# Reshaping a minibinder for an HTH Crp-type protein

The target is an HTH Crp-type domain-containing protein from Bacteroidaceae.

Target sequence: MMKTNLNYCIVLSSEQLVYLAGSKYGIDRMKILHRLIEEAVLKETDYATKGFSTTLQVGQAVLSEVDLANKLGYDKKTISRLLDKMNQLGIVVSTQSNRTSIHTLKCISAWM

Starting minibinder: MLSKYEEFKIAVFDKNGKDREYEKFFKEPFKKDPYEFLSAFIKFLAEPIEAIKEKKKKKGEDEKDVEEDFRFVFFFSFNQ

Computed backbone of the complex, before any changes:
């Protein structure tokens, strides 16, 4: 059996890197990105909930803003504002679906 | 995804895709959580970029026209 290496790549522009490196009032922006990376699927994955189903592509994470806020211990309004900026900068692309959000991590590539 | 790696590499590419050979920091990964190392390294790399922006702001240059010529690439490898 041939050994398989699994490679991932996080790619950031200078503007994206500077934003993620910054913090205000104890908010660590990288914690948000890291949590999304931990939730992102590593292969095409079926996702289903009541009344909604989809096929998640590599680099997509399903995580509501409420769940993200609860898991990180930050205020939901803060999470929403930071995600809006991350969307504006192209770090993620988020879409609303059936009481949750699907985040596409534009900064991640999976290399085999 | 970020829990355990055999390798952790950092590369910086200019806008033409050329590797800038920025590999000095690989010798410490085994002692740190890759997640915490990535965060610390991103913050380290941001410092010189912020300094350049602050100088241009003082000179009255239009920050919107500043070209960001680099892509920062962080490679993670698992052995299965």
């Amino acid at each position: 059996m041939m050994k398989t290496n699994l490679n991932y790549c996080i790619v950031l522009s200078s503007e994206q890197l500077v934003y993620l490196a910054g913090s205000k009032y104890g908010i660590d922006r990288m914690k948000i990105l890291h949590r999304l990376i931990e939730e992102a699927v590593l292969k095409e994955t079926d996702y289903a909930t009541k009344g909604f189903s989809t096929t998640l592509q590599v680099g997509q994470a399903v995580l509501s803003e409420v769940d993200l806020a609860n898991k990180l211990g930050y205020d939901k309004k803060t999470i929403s504002r930071l995600l809006d900026k991350m969307n504006q900068l192209g770090i993620v692309v988020s879409t609303q679906s059936n009481r949750t959000s699907i985040h596409t991590l534009k900064c991640i590539s999976a290399w085999m | 995804m970020l829990s355990k790696y055999e390798e952790f590499k950092i590369a910086v590419f200019d806008k033409n895709g050329k590797d800038r050979e920025y590999e000095k920091f690989f010798k410490e990964p085994f002692k740190k959580d890759p997640y915490e190392f990535l965060s610390a390294f991103i913050k380290f790399l941001a410092e010189p970029i912020e300094a350049i922006k602050e100088k241009k702001k003082k000179k009255g240059e239009d920050e919107k026209d500043v070209e960001e010529d680099f892509r920062f690439v962080f490679f993670f490898s698992f052995n299965q």

All structures here are computed, and every shift in binding is a prediction that no experiment has checked.

## The strand pairing and its surroundings

The first variant changes the binder's methionine 1 to tryptophan, valine 73 to methionine and phenylalanine 76 to methionine. On the target, Met1 touches Tyr8, Ile37 and Leu42, Val73 touches Cys9 and Val11, and Phe76 meets Tyr8 and Ile10. The trio is predicted to diminish binding, so the starting design remains the incumbent, the best so far. The variant cannot be placed reliably on the target, leaving the cause open.

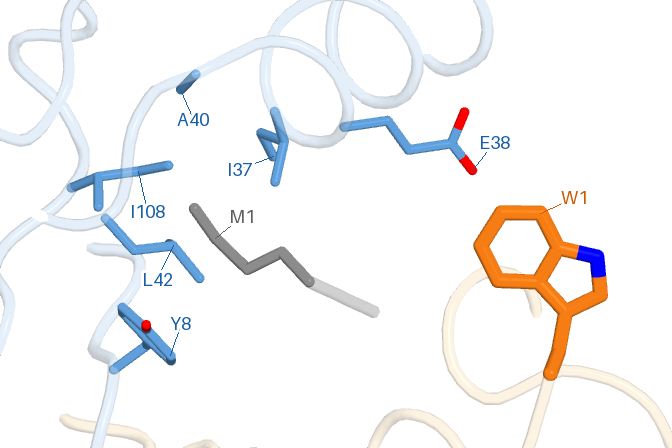
Methionine 1 to tryptophan, overlaid on the earlier pose near target Tyr8, Ile37 and Leu42, with the old side chain gray, the new orange and the target blue. Each close-up shows one of several predicted models, with close polar atoms joined by dashes; the text follows the consensus of the predictions, so the two can differ.

Next come tyrosine 35 to glycine, at a helix position touching target His34, and phenylalanine 76 to valine. Predicted binding is stronger, making this the incumbent. Gly35 only grazes the target, while Val76 keeps both contacts and the backbone hydrogen bond to target Tyr8. Valine's preference for strands may help, as may a new hydrogen bond from binder Ser39 to target Asp28.

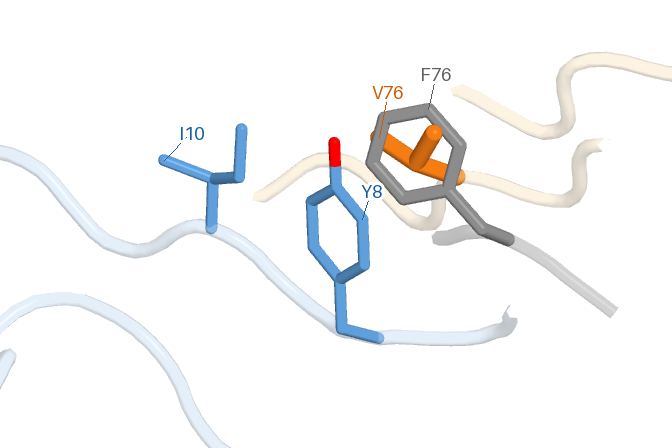
Phenylalanine 76 to valine, beside target Tyr8 and Ile10.

Glutamate 6 to glycine, away from the interface, accompanies phenylalanine 74 to leucine, where the ring rests against target Ile10 and Leu12. This variant ranks higher and takes over. Leu74 retains the backbone bond to Ile10 but loses steady side-chain contact in this model. Binder Ser39 reaches target Met30 again, hinting that the helix settles differently.

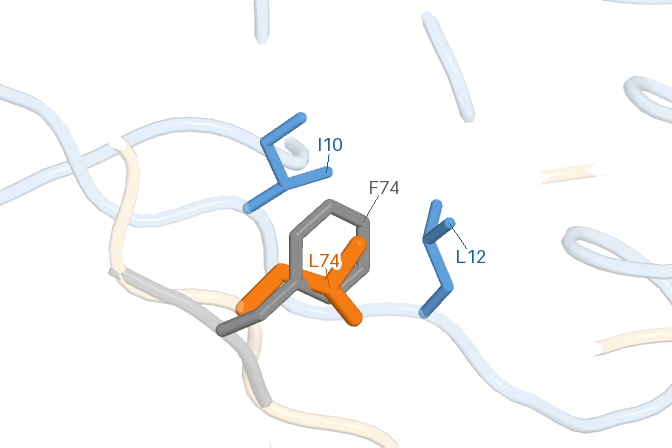
Phenylalanine 74 to leucine, with target Ile10 and Leu12.

Proline 34 to phenylalanine is paired with valine 73 to leucine. The proline brushes target His34, and the valine touches target Val11. The predicted effect is negative, and both are dropped. Leu73 additionally reaches target Cys9, but binder Val76 loses target Ile10, so extra reach in one place may cost fit in another.

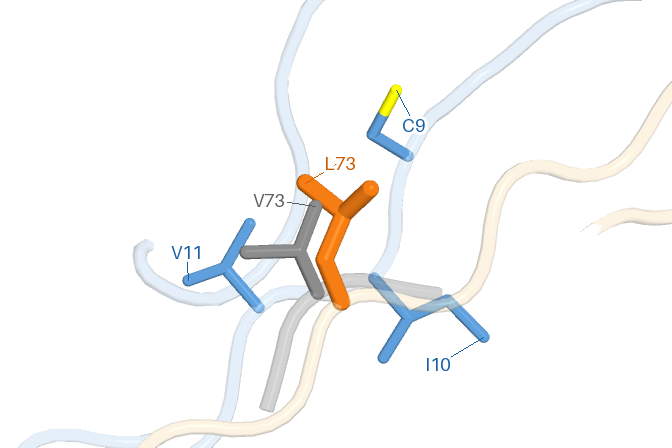
Valine 73 to leucine, near target Cys9 and Val11.

## The helix face and the strand beside it

Isoleucine 42 to leucine alters a residue nestled among target Leu17, Leu20, Ala21 and Met30. With it come phenylalanine 75 to valine, against target Cys9, and asparagine 79 to glutamine, loosely near target Thr4 and Asn5. The result is a poorer predicted binder, and the incumbent stays. Leu42 and Val75 keep their predecessors' partners, so the contacts offer little explanation.

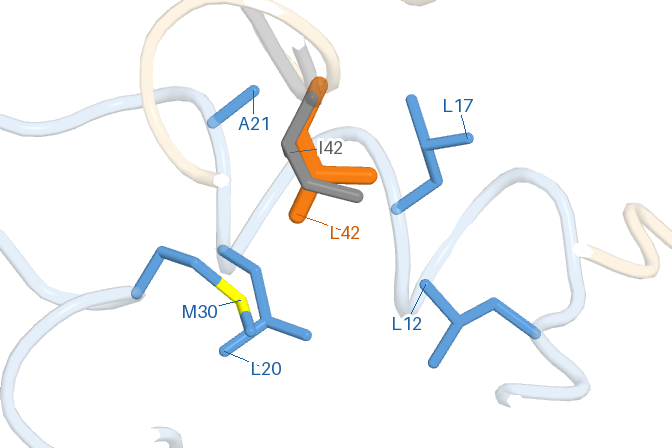
Isoleucine 42 to leucine, among target Leu17, Leu20, Ala21 and Met30.

The following variant combines glutamate 67 to leucine, phenylalanine 75 to asparagine and serine 77 to arginine. Glu67 has no lasting partner, Phe75 touches target Cys9, and Ser77 hydrogen-bonds to target Asn7. The combination is predicted to boost binding and is adopted. Leu67 forms a backbone hydrogen bond to target Ser14, Asn75 still meets Cys9, and Arg77 lies against Asn7. Anchoring the loop could account for the gain, though no replacement is tested alone.

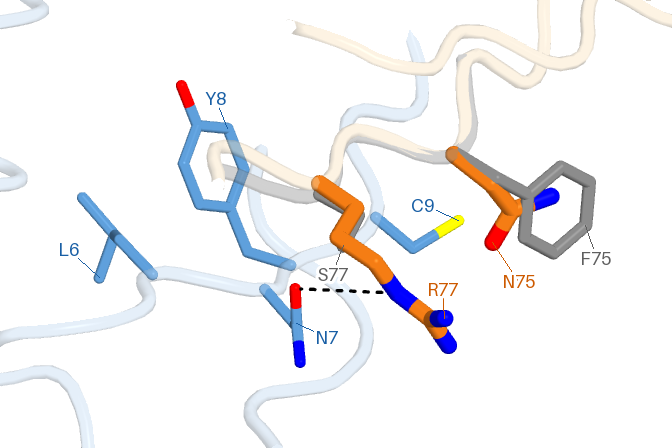
Phenylalanine 75 to asparagine and serine 77 to arginine, opposite target Asn7 and Cys9.

Glutamate 21 to arginine, off the interface, joins isoleucine 49 to valine, which touches target Val18. This is a better predicted binder and the new incumbent. Val49 keeps that contact, and binder Ala46 now meets target Leu17, perhaps because a shorter neighbor lets the helices nestle together.

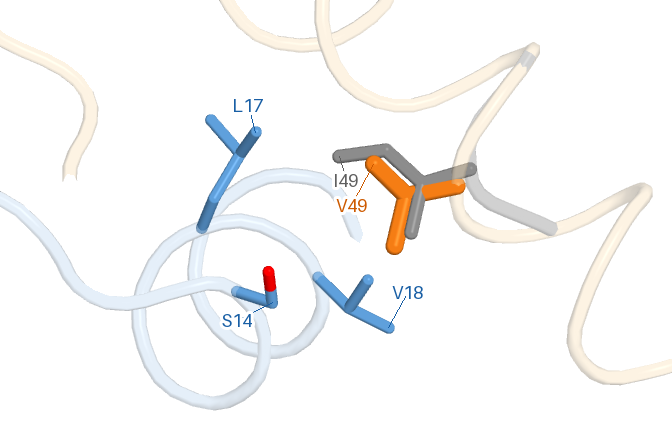
Isoleucine 49 to valine, near target Leu17 and Val18.

Now three replacements arrive together: proline 34 to alanine, isoleucine 42 to threonine and leucine 74 to glutamate. Pro34 skims target His34, Ile42 fills its hydrophobic patch, and Leu74 here both touches and backbone-bonds to target Ile10. Predicted binding is much weaker, and none is kept. Thr42 holds the same neighbors, but Glu74 loses the backbone bond, and nearby strand contacts fade. Polar groups are probably costly on these greasy surfaces.

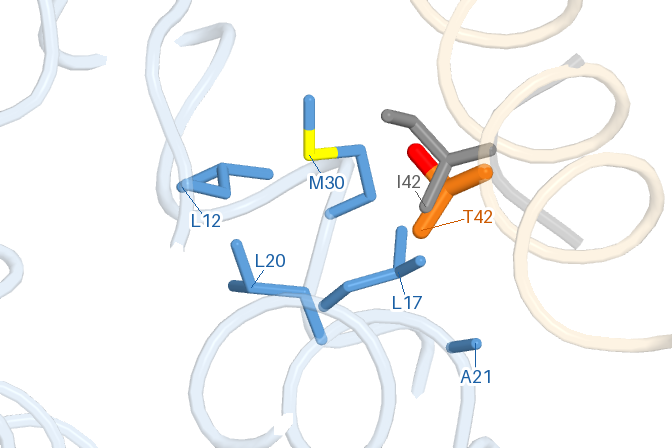
Isoleucine 42 to threonine, facing target Leu17, Leu20, Ala21 and Met30.

## The tail, the helix and the strand's end

Tyrosine 22 to proline affects a binder strand with no steady target contact, while glutamine 80 to asparagine shortens a tail residue hydrogen-bonded to target Thr4 and Asn5. The variant ranks far lower and is discarded. Asn80 still touches Thr4 but makes neither bond. Proline, lacking a backbone amide hydrogen, may also disturb the binder's own sheet.

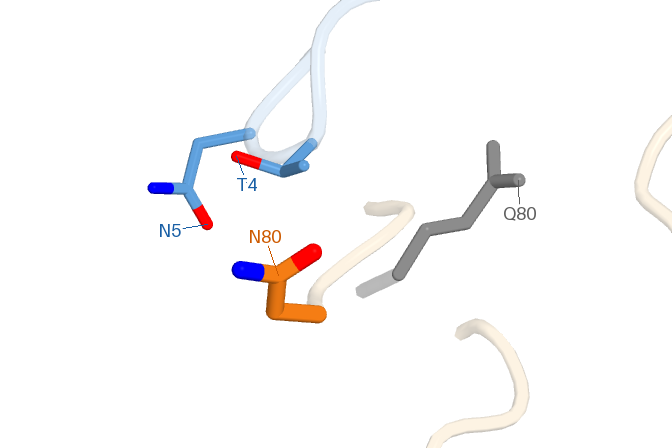
Glutamine 80 to asparagine, beside target Thr4 and Asn5.

On the helix, the replacements are alanine 46 to glutamate and glutamate 50 to lysine, whose original side chains touch target Leu17 and Val18, respectively. The predicted effect is strongly negative, leaving the incumbent in place. Glu46 meets target Ala21 instead, Lys50 finds no stable partner, and binder Ile42 loses target Leu20. A larger, charged residue at 46 plausibly pries the helices apart.

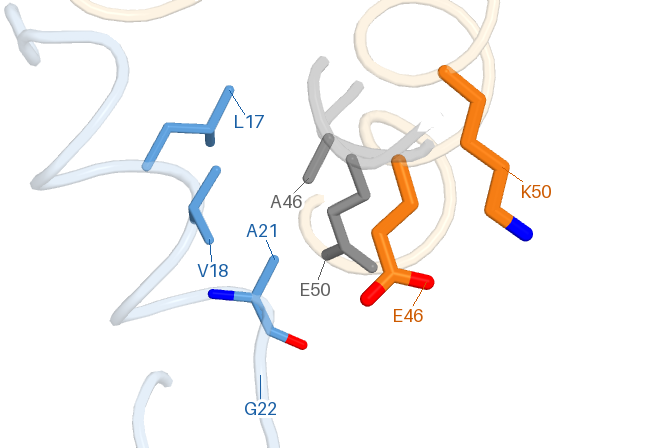
Alanine 46 to glutamate and glutamate 50 to lysine, near target Leu17, Val18 and Ala21.

Glutamate 50 to proline revisits the contact with target Val18, alongside phenylalanine 78 to tyrosine, which sits loosely by the target's N-terminal stretch and His34. Together they are predicted to diminish binding sharply and are set aside. Tyr78 touches target Leu6 and hydrogen-bonds to His34, but Pro50 loses Val18 and several strand contacts disappear. Proline likely distorts the helix, which could outweigh the new bond.

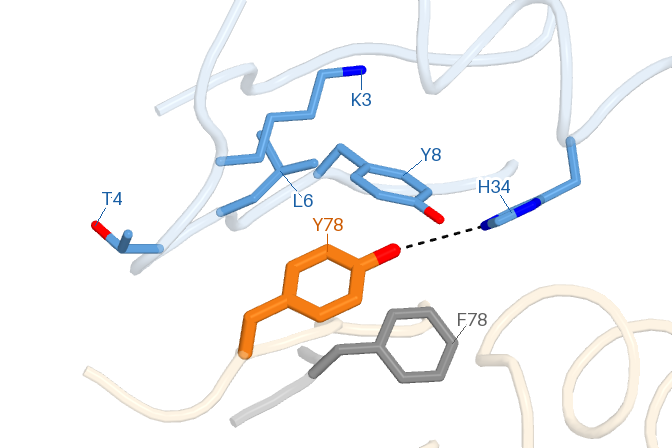
Phenylalanine 78 to tyrosine, with target Leu6, Tyr8 and His34.

## The middle of the strand

Leucine 74 to phenylalanine restores the original ring against target Ile10, together with arginine 77 to valine, opposite target Asn7. This is a far poorer predicted binder, so the incumbent holds. Phe74 preserves the Ile10 contacts, but Val77 hardly reaches Asn7, and binder Phe70 loses a backbone bond to target Ser14. Either the bulkier ring or the shortened side chain could be responsible.

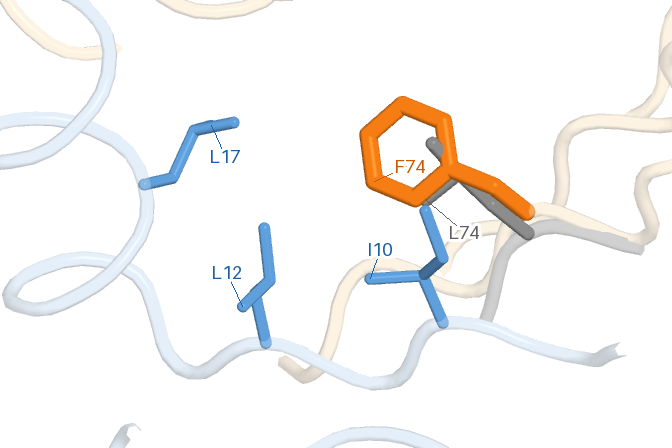
Leucine 74 to phenylalanine, near target Ile10, Leu12 and Leu17.

Another variant makes glutamate 68 to aspartate, leucine 74 to asparagine and glutamine 80 to glutamate. Glu68 has no steady partner, Leu74 pairs with target Ile10, and Gln80 holds target Thr4 and Asn5. It ranks much lower and is not retained. Asn74 backbone-bonds to target Tyr8 instead, suggesting that the strand has slipped out of register, and the tail's hydrogen bonds vanish.

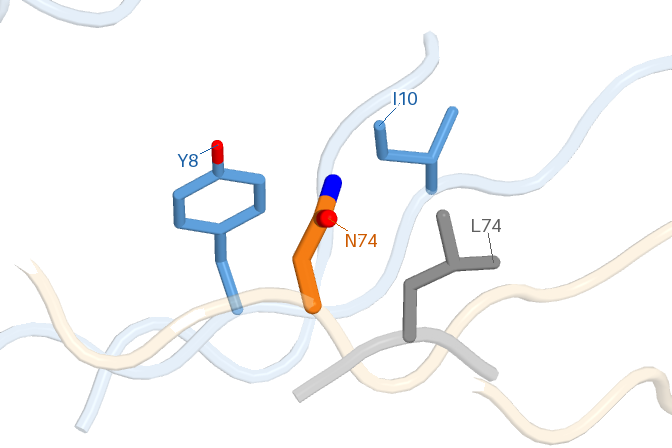
Leucine 74 to asparagine, with the old binder overlaid on the new pose by target Tyr8 and Ile10.

## The loop at target Ser14

Proline 34 to asparagine, lysine 57 to isoleucine and phenylalanine 70 to leucine are tried together. Pro34 lightly touches target His34, Lys57 is off the interface, and Phe70 shares a backbone bond with target Ser14. Predicted binding is stronger, and all three enter the incumbent. Leu70 keeps that bond and adds another to Ser14, while the other two remain peripheral. A better-seated loop is a plausible cause.

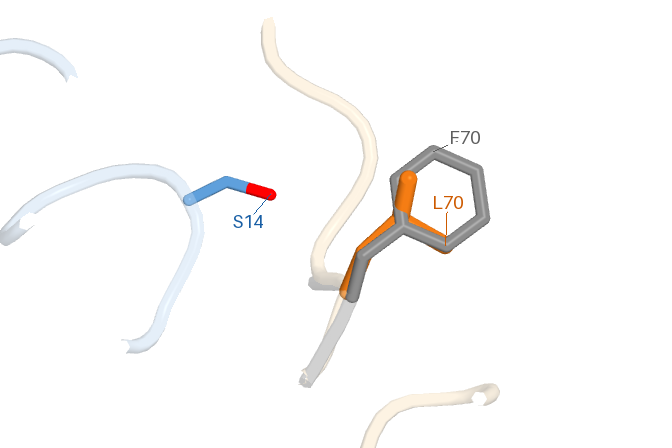
Phenylalanine 70 to leucine, at target Ser14.

Alanine 46 to leucine, against target Leu17, comes with leucine 70 to isoleucine, at Ser14, and asparagine 79 to aspartate, near target Asn5. The predicted effect is negative, and the incumbent stands. Leu46 meets target Val18 and Ala21 instead, and Ile70 loses both hydrogen bonds. Isoleucine's branch close to the backbone may not suit this loop.

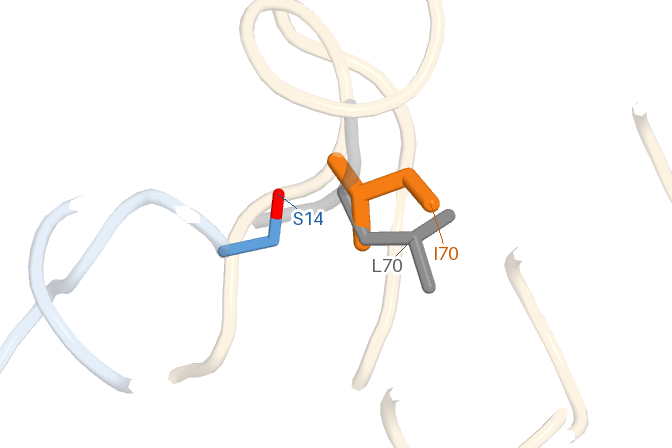
Leucine 70 to isoleucine, at target Ser14.

Glutamate 68 to alanine changes a residue whose backbone now bonds to target Ser14, while asparagine 79 to phenylalanine changes one that grazes target Asn5. Predicted binding is far weaker, so neither is carried forward. Phe79 reaches target Met2 and Thr4, but Ala68 and Leu70 both let go of Ser14. A new bond there from binder Leu67 apparently fails to compensate.

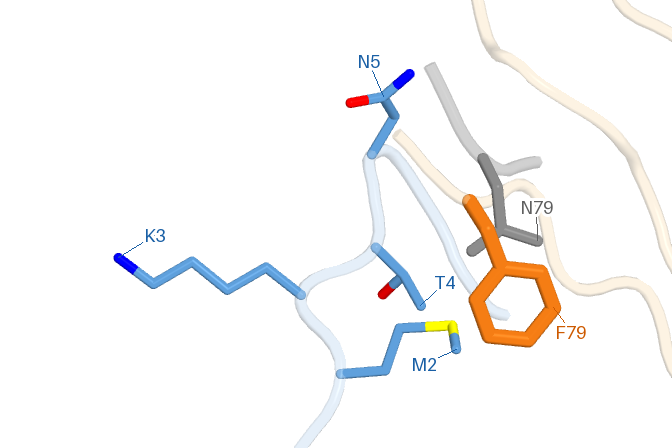
Asparagine 79 to phenylalanine, beside target Met2, Thr4 and Asn5.

Asparagine 79 to phenylalanine returns with lysine 59 to glutamate, off the interface, and leucine 70 to tyrosine, at the Ser14 anchor. The variant ranks lower and is dropped. Phe79 again meets target Met2 and Thr4, while Tyr70 loses both Ser14 bonds. Ring size alone is an unlikely explanation, since phenylalanine at 70 could keep one.

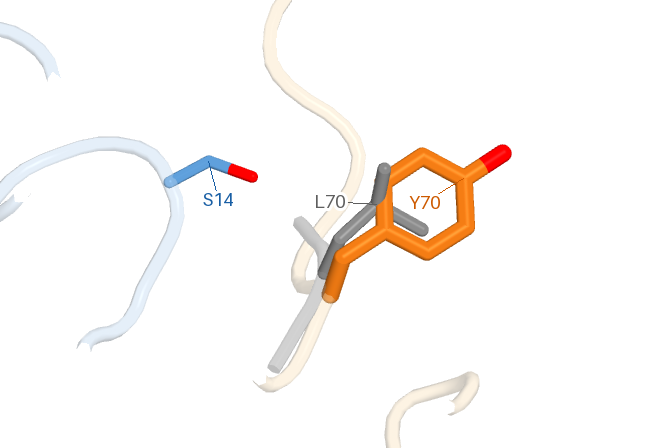
Leucine 70 to tyrosine, at target Ser14.

## What this target wants

The best design overall is the incumbent that gained Asn34, Ile57 and Leu70. It is a far better predicted binder than the start, with a confidently modelled interface.

Final minibinder: MLSKYGEFKIAVFDKNGKDRRYEKFFKEPFKKDNGEFLSAFIKFLAEPVEAIKEKKIKKGEDEKDVLEDLRFVLNVRFNQ

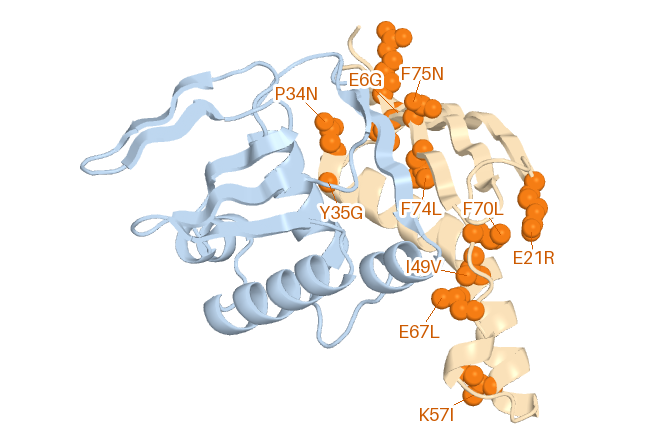
The final complex, with the target pale blue, the binder pale orange and side chains that differ from the start as orange spheres.

Because replacements came in groups, individual preferences are inferences. The predictions favor a binder strand whose residues 72, 74, 76 and 78 backbone-bond to target Leu12, Ile10, Tyr8 and Leu6. Phenylalanine stays at 72 and 78, with smaller hydrophobic residues between: valine at 73 and 76, leucine at 74. Polar Asn75 and Arg77 are accommodated. The preceding loop, with Leu67, Glu68 and Leu70, grips target Ser14.

On the helix, they favor hydrophobic Leu38, Ile42 and Leu45 over the surface around target Leu17 and Met30, a small alanine at 46, and Glu50 against target Val18. At the rim, binder Ser39 and Lys43 engage target Asp28, and binder Glu36 forms a salt bridge with target Lys31.

The models argue against polar residues at binder positions 42 and 74, bulk at 46, prolines within the helix or sheet, and losing Gln80's hydrogen bonds. Above all, they disfavor gaining peripheral contacts at the expense of the strand pairing or the Ser14 anchor.